# Minibinder variants against a bacterial N-succinyltransferase

The target was bacterial 2,3,4,5-tetrahydropyridine-2,6-dicarboxylate N-succinyltransferase.

Target sequence, possibly a single domain: MTQLQEIIEKAWENRDLLNEEATTTAIRKVVDLLDAGELRVAEPIEGGWQVNEWVKKAVVYISQFKKWKP

Starting binder sequence: SPEAEIEAFIKKLGPRNQRLFRKSLRTMERAATGKTSKQKGLDALVTIFEIVDESGPEDSAKIFAAIDDYLLAAKKKRQ

A model of the two together, with the target as the first chain:
């Protein structure tokens, strides 16, 4: 469990955290990693594939901000 | 191939979602290659999430992996 995953999952459970710089920084970092190919929405795992739901949550939030950059 | 996986998934959709999926994927590709804004690409990805969720969870990881591979390949084709 990465620090990014913890931050995004906590913000998903409490939207007030979207006002915190640490939250917006984490969401922006996820998008940067996706762009670089260093993070994927779905990854191969033993016996199949796994969807990184926390990554999907970050994408949903960044789409709602109207701006990609602060 | 990523293209074959994507097309197989699209063929399972109703006509409206086929159009939306194809339009959204094109927008994501344009964003990935710098031909439109990153915000438009992210909005299009949310649309893809919705369409895939409607299809059921069993196929979702495979189609997302194919989309990721498709977009990475498009970035690498930059001259």
């Amino acid at each position: 469990m990465t620090q990014l995953q913890e931050i995004i999952e906590k913000a998903w459970e409490n939207r007030d955290l979207l006002n915190e710089e640490a939250t917006t920084t984490a969401i922006r970092k996820v998008v940067d990693l996706l762009d670089a190919g260093e993070l994927r929405v779905a990854e191969p795992i033993e016996g199949g594939w796994q969807v990184n739901e926390w990554v999907k949550k970050a994408v949903v939030y960044i789409s709602q901000f109207k701006k990609w950059k602060p | 191939s990523p293209e074959a996986e994507i097309e197989a998934f699209i063929k399972k959709l109703g006509p409206r979602n086929q159009r939306l999926f194809r339009k959204s994927l094109r927008t994501m590709e344009r964003a990935a290659t710098g031909k439109t804004s990153k915000q438009k690409g992210l909005d299009a990805l949310v649309t893809i999430f919705e369409i895939v969720d409607e299809s059921g969870p069993e196929d979702s990881a495979k189609i997302f992996a194919a989309i990721d591979d498709y977009l990475l390949a498009a970035k690498k084709k930059r001259q």

All structures and binding effects described here were computed, and none was measured.

1. The first variant was K38R+K62E. Binder Lys38, on helix 3, had formed a salt bridge with target Asp35, while Lys62, on helix 4, had no steady partner. Predicted affinity increased, making this the current lead. Arg38 bridged both target Asp32 and Asp35 and lay against Val31, Glu62 grazed target Trp49, and binder Asp68 gained a hydrogen bond to the target's Ala42 backbone. Arginine's broad charged group probably suited the paired acids, although neither change was tested alone.

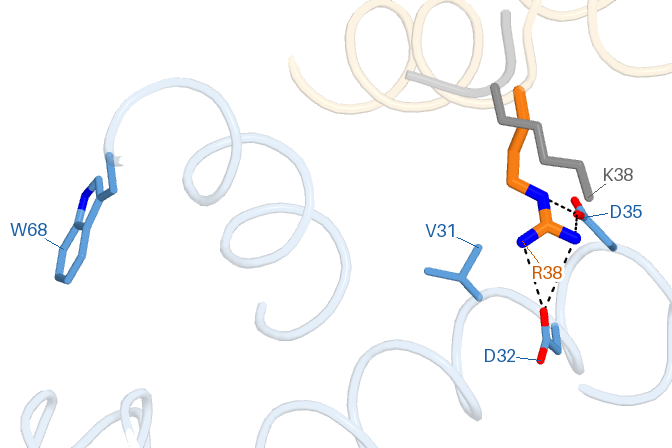
K38R with target Val31, Asp32, Asp35 and Trp68, showing the old side chain in gray, the new in orange and target residues in blue. The close-ups each come from a single predicted structure, whose polar contacts are dashed; the description keeps to bonds found in a majority of the models.

2. Q39M+E54N altered helix 3, where Gln39 had rested against target Lys66 and Glu54 had no lasting contact. The variant was a better predicted binder and became the current lead. Met39 still met Lys66 and Asn54 found no partner, so the contacts left the gain unexplained.

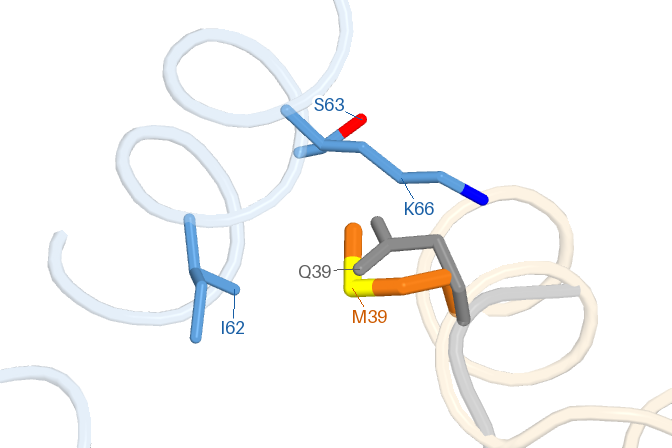
Q39M with target Ile62, Ser63 and Lys66.

3. A61G+D68F changed helix 4. Ala61 had touched target Trp49 and Gln50, and Asp68 had hydrogen-bonded to the target backbone at Val41 and Ala42. Predicted affinity decreased. Gly61 only brushed the target, Phe68 leaned on Val41, and binder Asp43 and Ala65 lost their hydrogen bonds. A likely cost was that a phenyl ring cannot replace aspartate's backbone bonds.

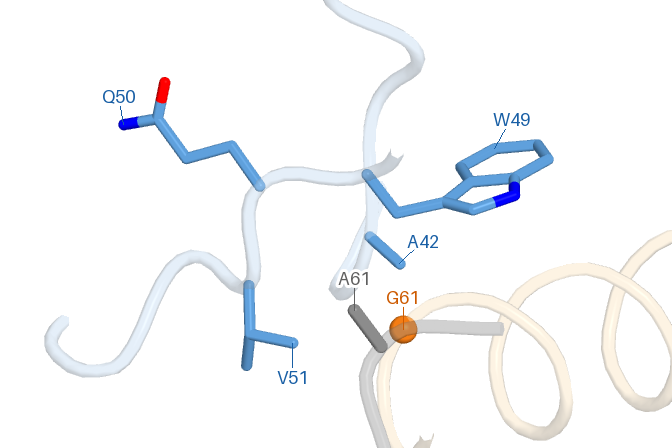
A61G with target Ala42, Trp49, Gln50 and Val51.

4. In A65T+K75F, both on helix 4, Ala65 had touched target Trp49 and bonded through its backbone to Arg40, while Lys75 had bonded to the backbone of target Asp35. This was a far poorer predicted binder. Thr65 kept only the Trp49 contact and Phe75 had no steady partner. Either lost hydrogen bond could have contributed, as could contacts lost elsewhere.

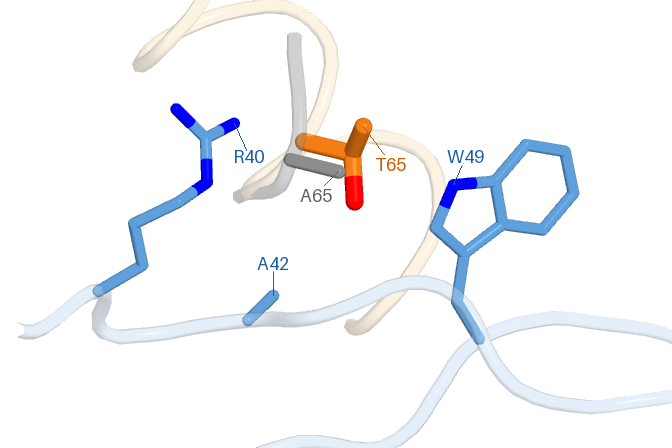
A65T with target Arg40, Ala42 and Trp49.

5. D43Y+D69K replaced Asp43 on helix 3, hydrogen-bonded to target Ser63, and Asp69 on helix 4, salt-bridged to target Arg40. Predicted affinity decreased sharply. Tyr43 merely lay against Ser63, Lys69 met target Trp49, and binder Ala65 lost its bond to Arg40. Putting a positive charge where an acid had paired with arginine plausibly hurt.

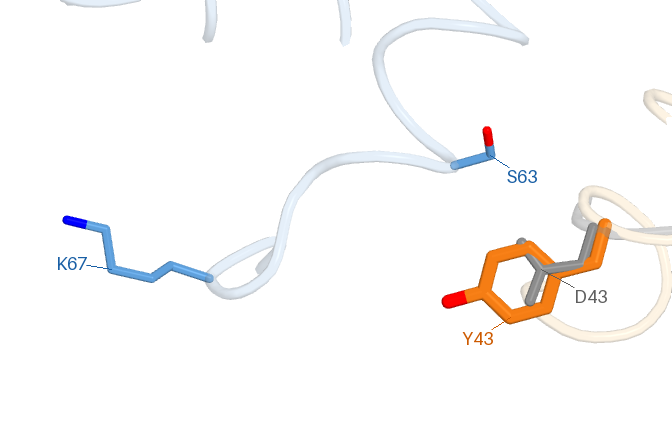
D43Y with target Ser63 and Lys67.

6. N17D+L42K changed Asn17, on helix 2 with no steady contact, and Leu42, on helix 3 against target Val31. Predicted affinity increased, and both changes were carried into the current lead. Asp17 stayed unengaged, while Lys42 ran along target Val31, Val59 and Ile62 and bridged Asp35, although binder Arg38 left Val31. Lysine probably fitted because its hydrocarbon stem covered the nonpolar patch while its tip reached the acid.

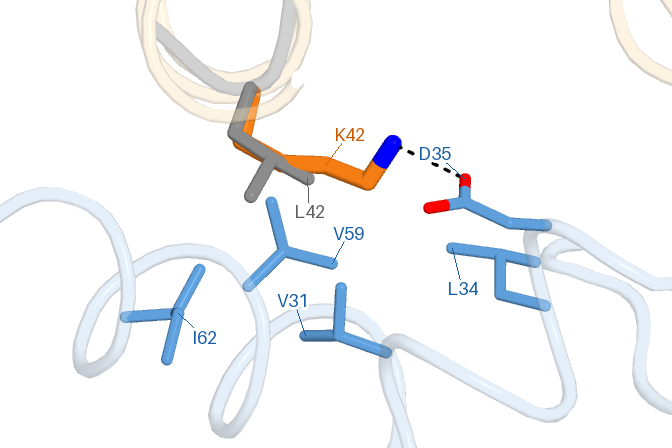
L42K with target Val31, Leu34, Asp35, Val59 and Ile62.

7. D68E+K75Y replaced two residues bonded to the target backbone, Asp68 at Val41 and Ala42 and Lys75 at Asp35. The result was a far poorer predicted binder. It could not be placed reliably on the target, so its contacts were unknown. Disturbing both attachments together may have been responsible.

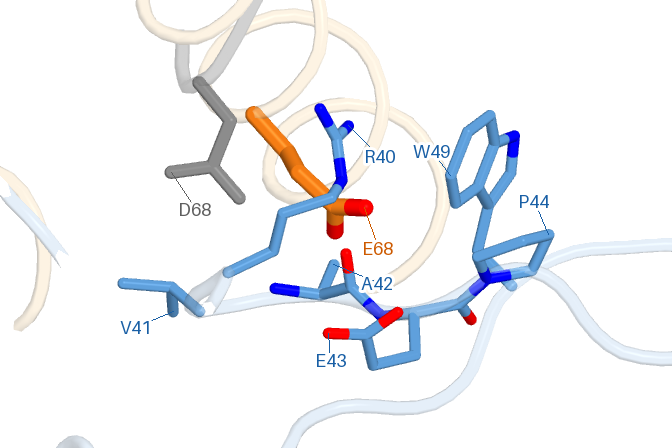
D68E overlaid on the earlier design's pose, with target Arg40, Val41, Ala42 and Trp49.

8. E3A+D43R changed Glu3, unengaged on helix 1, and Asp43, the partner of target Ser63. Predicted affinity was about the same, and the current lead stood. Arg43 bonded to the Ser63 backbone, while binder Met39 and Leu72 picked up target Phe65 and Gly37, respectively. Position 43 apparently did not need a negative charge.

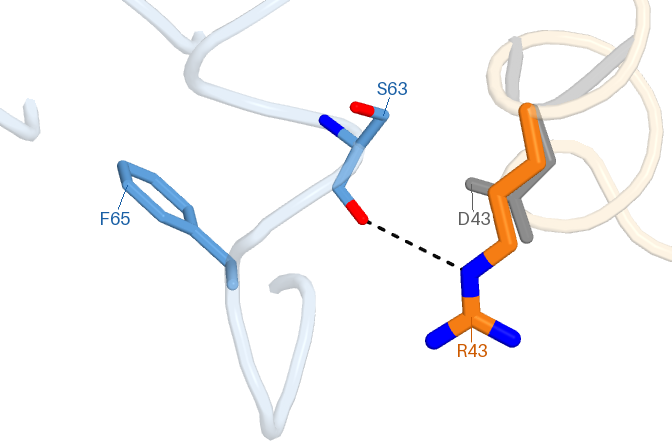
D43R with target Ser63 and Phe65.

9. In S60M+K75Y, Ser60 on helix 4 had grazed target Val51, and Lys75 had held the backbone of target Asp35. A large decrease in predicted affinity followed. No dependable binding arrangement emerged, but the recurring loss of Lys75 made it the likelier cause.

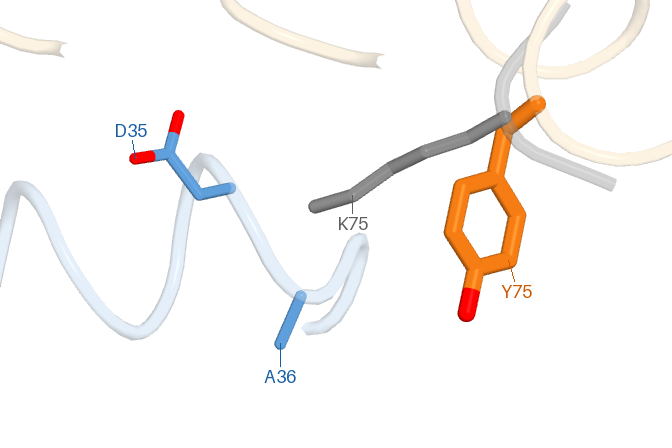
K75Y overlaid on the earlier design's pose, with target Asp35 and Ala36.

10. V46M+K75V exchanged Val46, on helix 3 against target Val59 and Val60, and Lys75, the partner of target Asp35. This too was a far poorer predicted binder, with no trustworthy model of the complex. Val75 could not supply lysine's side-chain hydrogen bond, and the longer Met46 may have crowded its site.

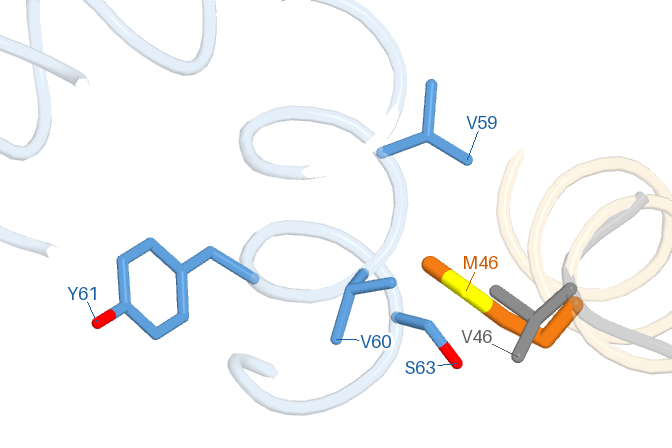
V46M overlaid on the earlier design's pose, with target Val59, Val60, Tyr61 and Ser63.

11. D68Q+L71V changed Asp68, bonded to target Val41 and Ala42, and Leu71, which had no steady contact from helix 4. Predicted affinity barely moved, and neither change was kept. Gln68 bonded instead to the target backbone at Leu34 and Leu39, and binder Glu62 gained a bond to target Trp49. These new bonds probably offset the lost ones.

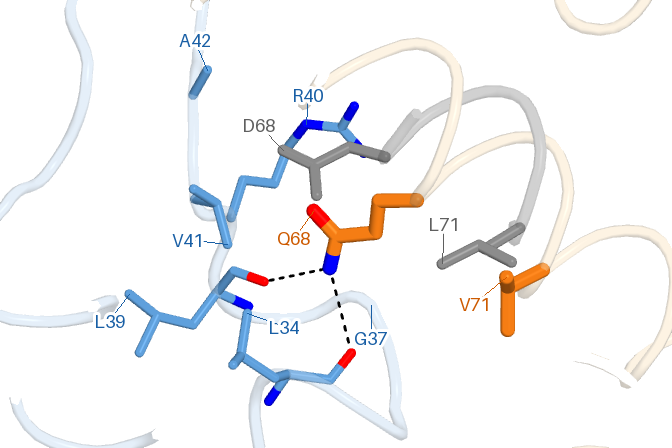
D68Q+L71V with target Leu34, Gly37 and Leu39 through Ala42.

12. D43E+F64L altered Asp43, bonded to target Ser63, and Phe64, which lay on helix 4 against target Val41, Val51 and Lys56. The variant was a poorer predicted binder. Glu43 hardly reached Ser63 and Leu64 retained only Val51, suggesting that reduced packing, the missing bond or both were costly.

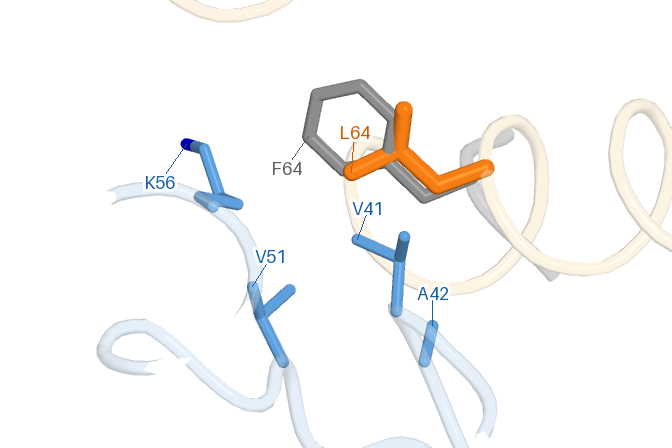
F64L with target Val41, Ala42, Val51 and Lys56.

13. D43R+A61G revisited Asp43, beside target Ser63, and Ala61, beside target Trp49 and Gln50. Predicted affinity was essentially unchanged, so the current lead remained. Arg43 again bonded to the Ser63 backbone, Gly61 made only glancing contacts, and binder Asp68 lost its bond to target Ala42. Glycine thus seemed tolerable, pointing to D68F as the main liability in variant 3.

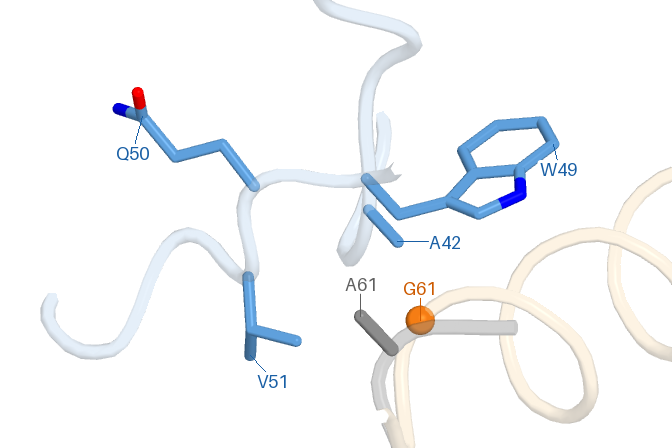
A61G beside target Ala42, Trp49, Gln50 and Val51.

14. F49Y+D69M replaced Phe49, on helix 3 against target Val41, Lys56 and Val59, and Asp69, paired with target Arg40. Predicted affinity decreased greatly. The binder shifted: Tyr49 traded target Lys56 for Leu34, Met69 met target Trp49, and binder Lys42 switched from target Asp35 to Asp32, which binder Arg38 released. The lost Arg40 salt bridge was again a suspect, though the added hydroxyl may also have mattered.

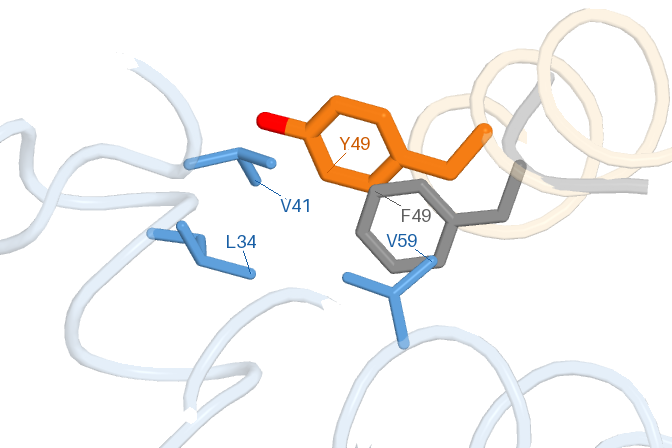
F49Y with target Leu34, Val41 and Val59, with the old binder overlaid on the new pose.

15. In F64Y+D68Q, Phe64 had covered target Val41, Val51 and Lys56, and Asp68 had bonded to target Val41 and Ala42. The variant was a comparable predicted binder and was not adopted. Tyr64 kept Val41 and Lys56, and Gln68 again found the backbone of target Leu34 and Leu39. Retaining a ring and a hydrogen-bonding group apparently sufficed.

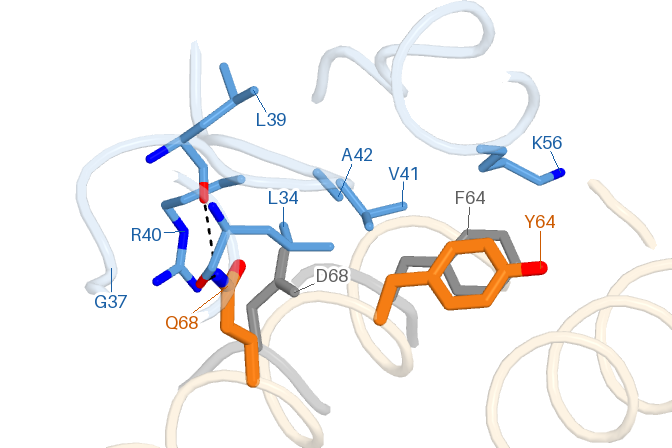
F64Y+D68Q with target Leu34, Leu39, Arg40, Val41 and Lys56.

16. E62L+F64L changed Glu62, which had rested on target Trp49, and Phe64, against target Val41, Val51 and Lys56. Predicted affinity decreased. Leu62 still touched Trp49, but Leu64 lost Lys56. Since both variants containing F64L fell behind, leucine probably filled this site less well than a ring.

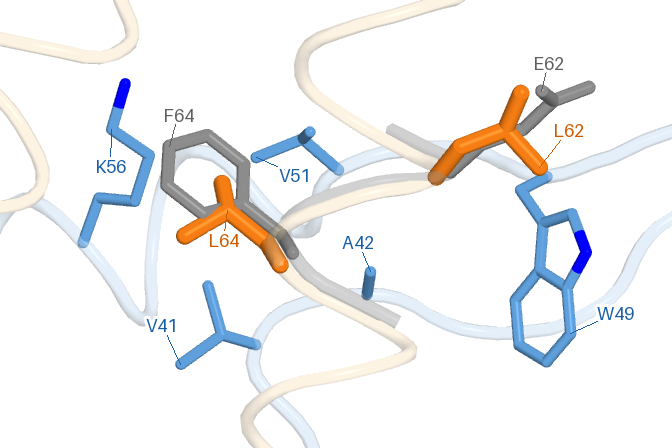
E62L+F64L with target Val41, Trp49, Val51 and Lys56.

17. R38Y+K42R replaced Arg38, bridged to target Asp32 and Asp35, and Lys42, which had paired with Asp35 and covered target Val31, Val59 and Ile62. It was a far poorer predicted binder. Tyr38 touched Val31 and hydrogen-bonded to Asp35, while Arg42 kept only the salt bridge. Losing both charge pairing and nonpolar packing likely explained the drop.

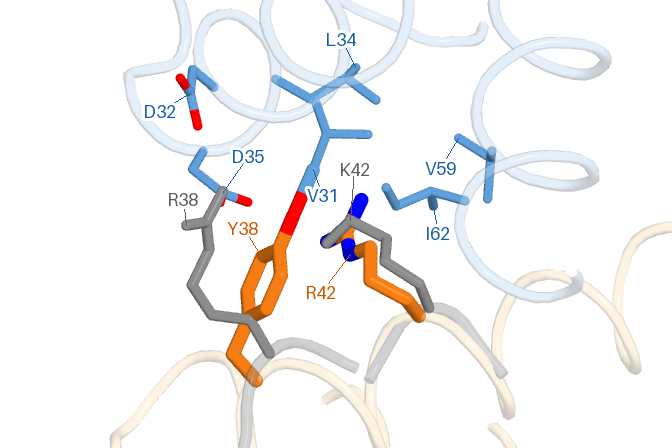
R38Y+K42R with target Val31, Asp32, Asp35, Val59 and Ile62.

The best design overall was variant 6, carrying N17D+K38R+Q39M+L42K+E54N+K62E. It was a far better predicted binder than the start, and its interface was modelled with confidence.

Final binder sequence: SPEAEIEAFIKKLGPRDQRLFRKSLRTMERAATGKTSRMKGKDALVTIFEIVDNSGPEDSAEIFAAIDDYLLAAKKKRQ

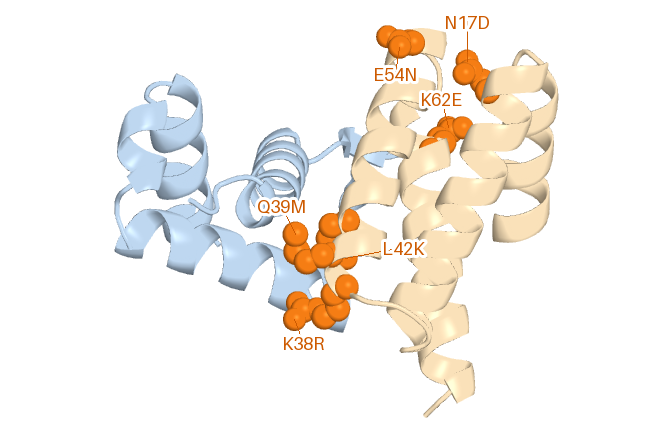
The final complex, with the target pale blue, the binder pale orange and side chains that differ from the start as orange spheres.

The predictions favored an interface carried by binder helices 3 and 4, although paired changes left each position's role an inference. On helix 3 they favored Arg38 and Lys42 facing the target's Asp32 and Asp35 patch, with the lysine stem also providing packing. Nonpolar Met39, Leu45, Val46 and Phe49 lined the target helix from Lys56 to Lys66, and binder Asp53 paired with target Lys56. Position 43 accepted aspartate or arginine, each bonded to target Ser63.

On helix 4 they favored small residues at 61 and 65 beside target Trp49, an aromatic ring at 64, and aspartate or glutamine at 68 to bond with the target backbone. They also favored keeping Asp69 for target Arg40 and Lys75 for target Asp35: every variant that replaced either had far lower predicted affinity. Other choices the predictions argued against were leucine at 64, phenylalanine at 68 and the R38Y+K42R pair.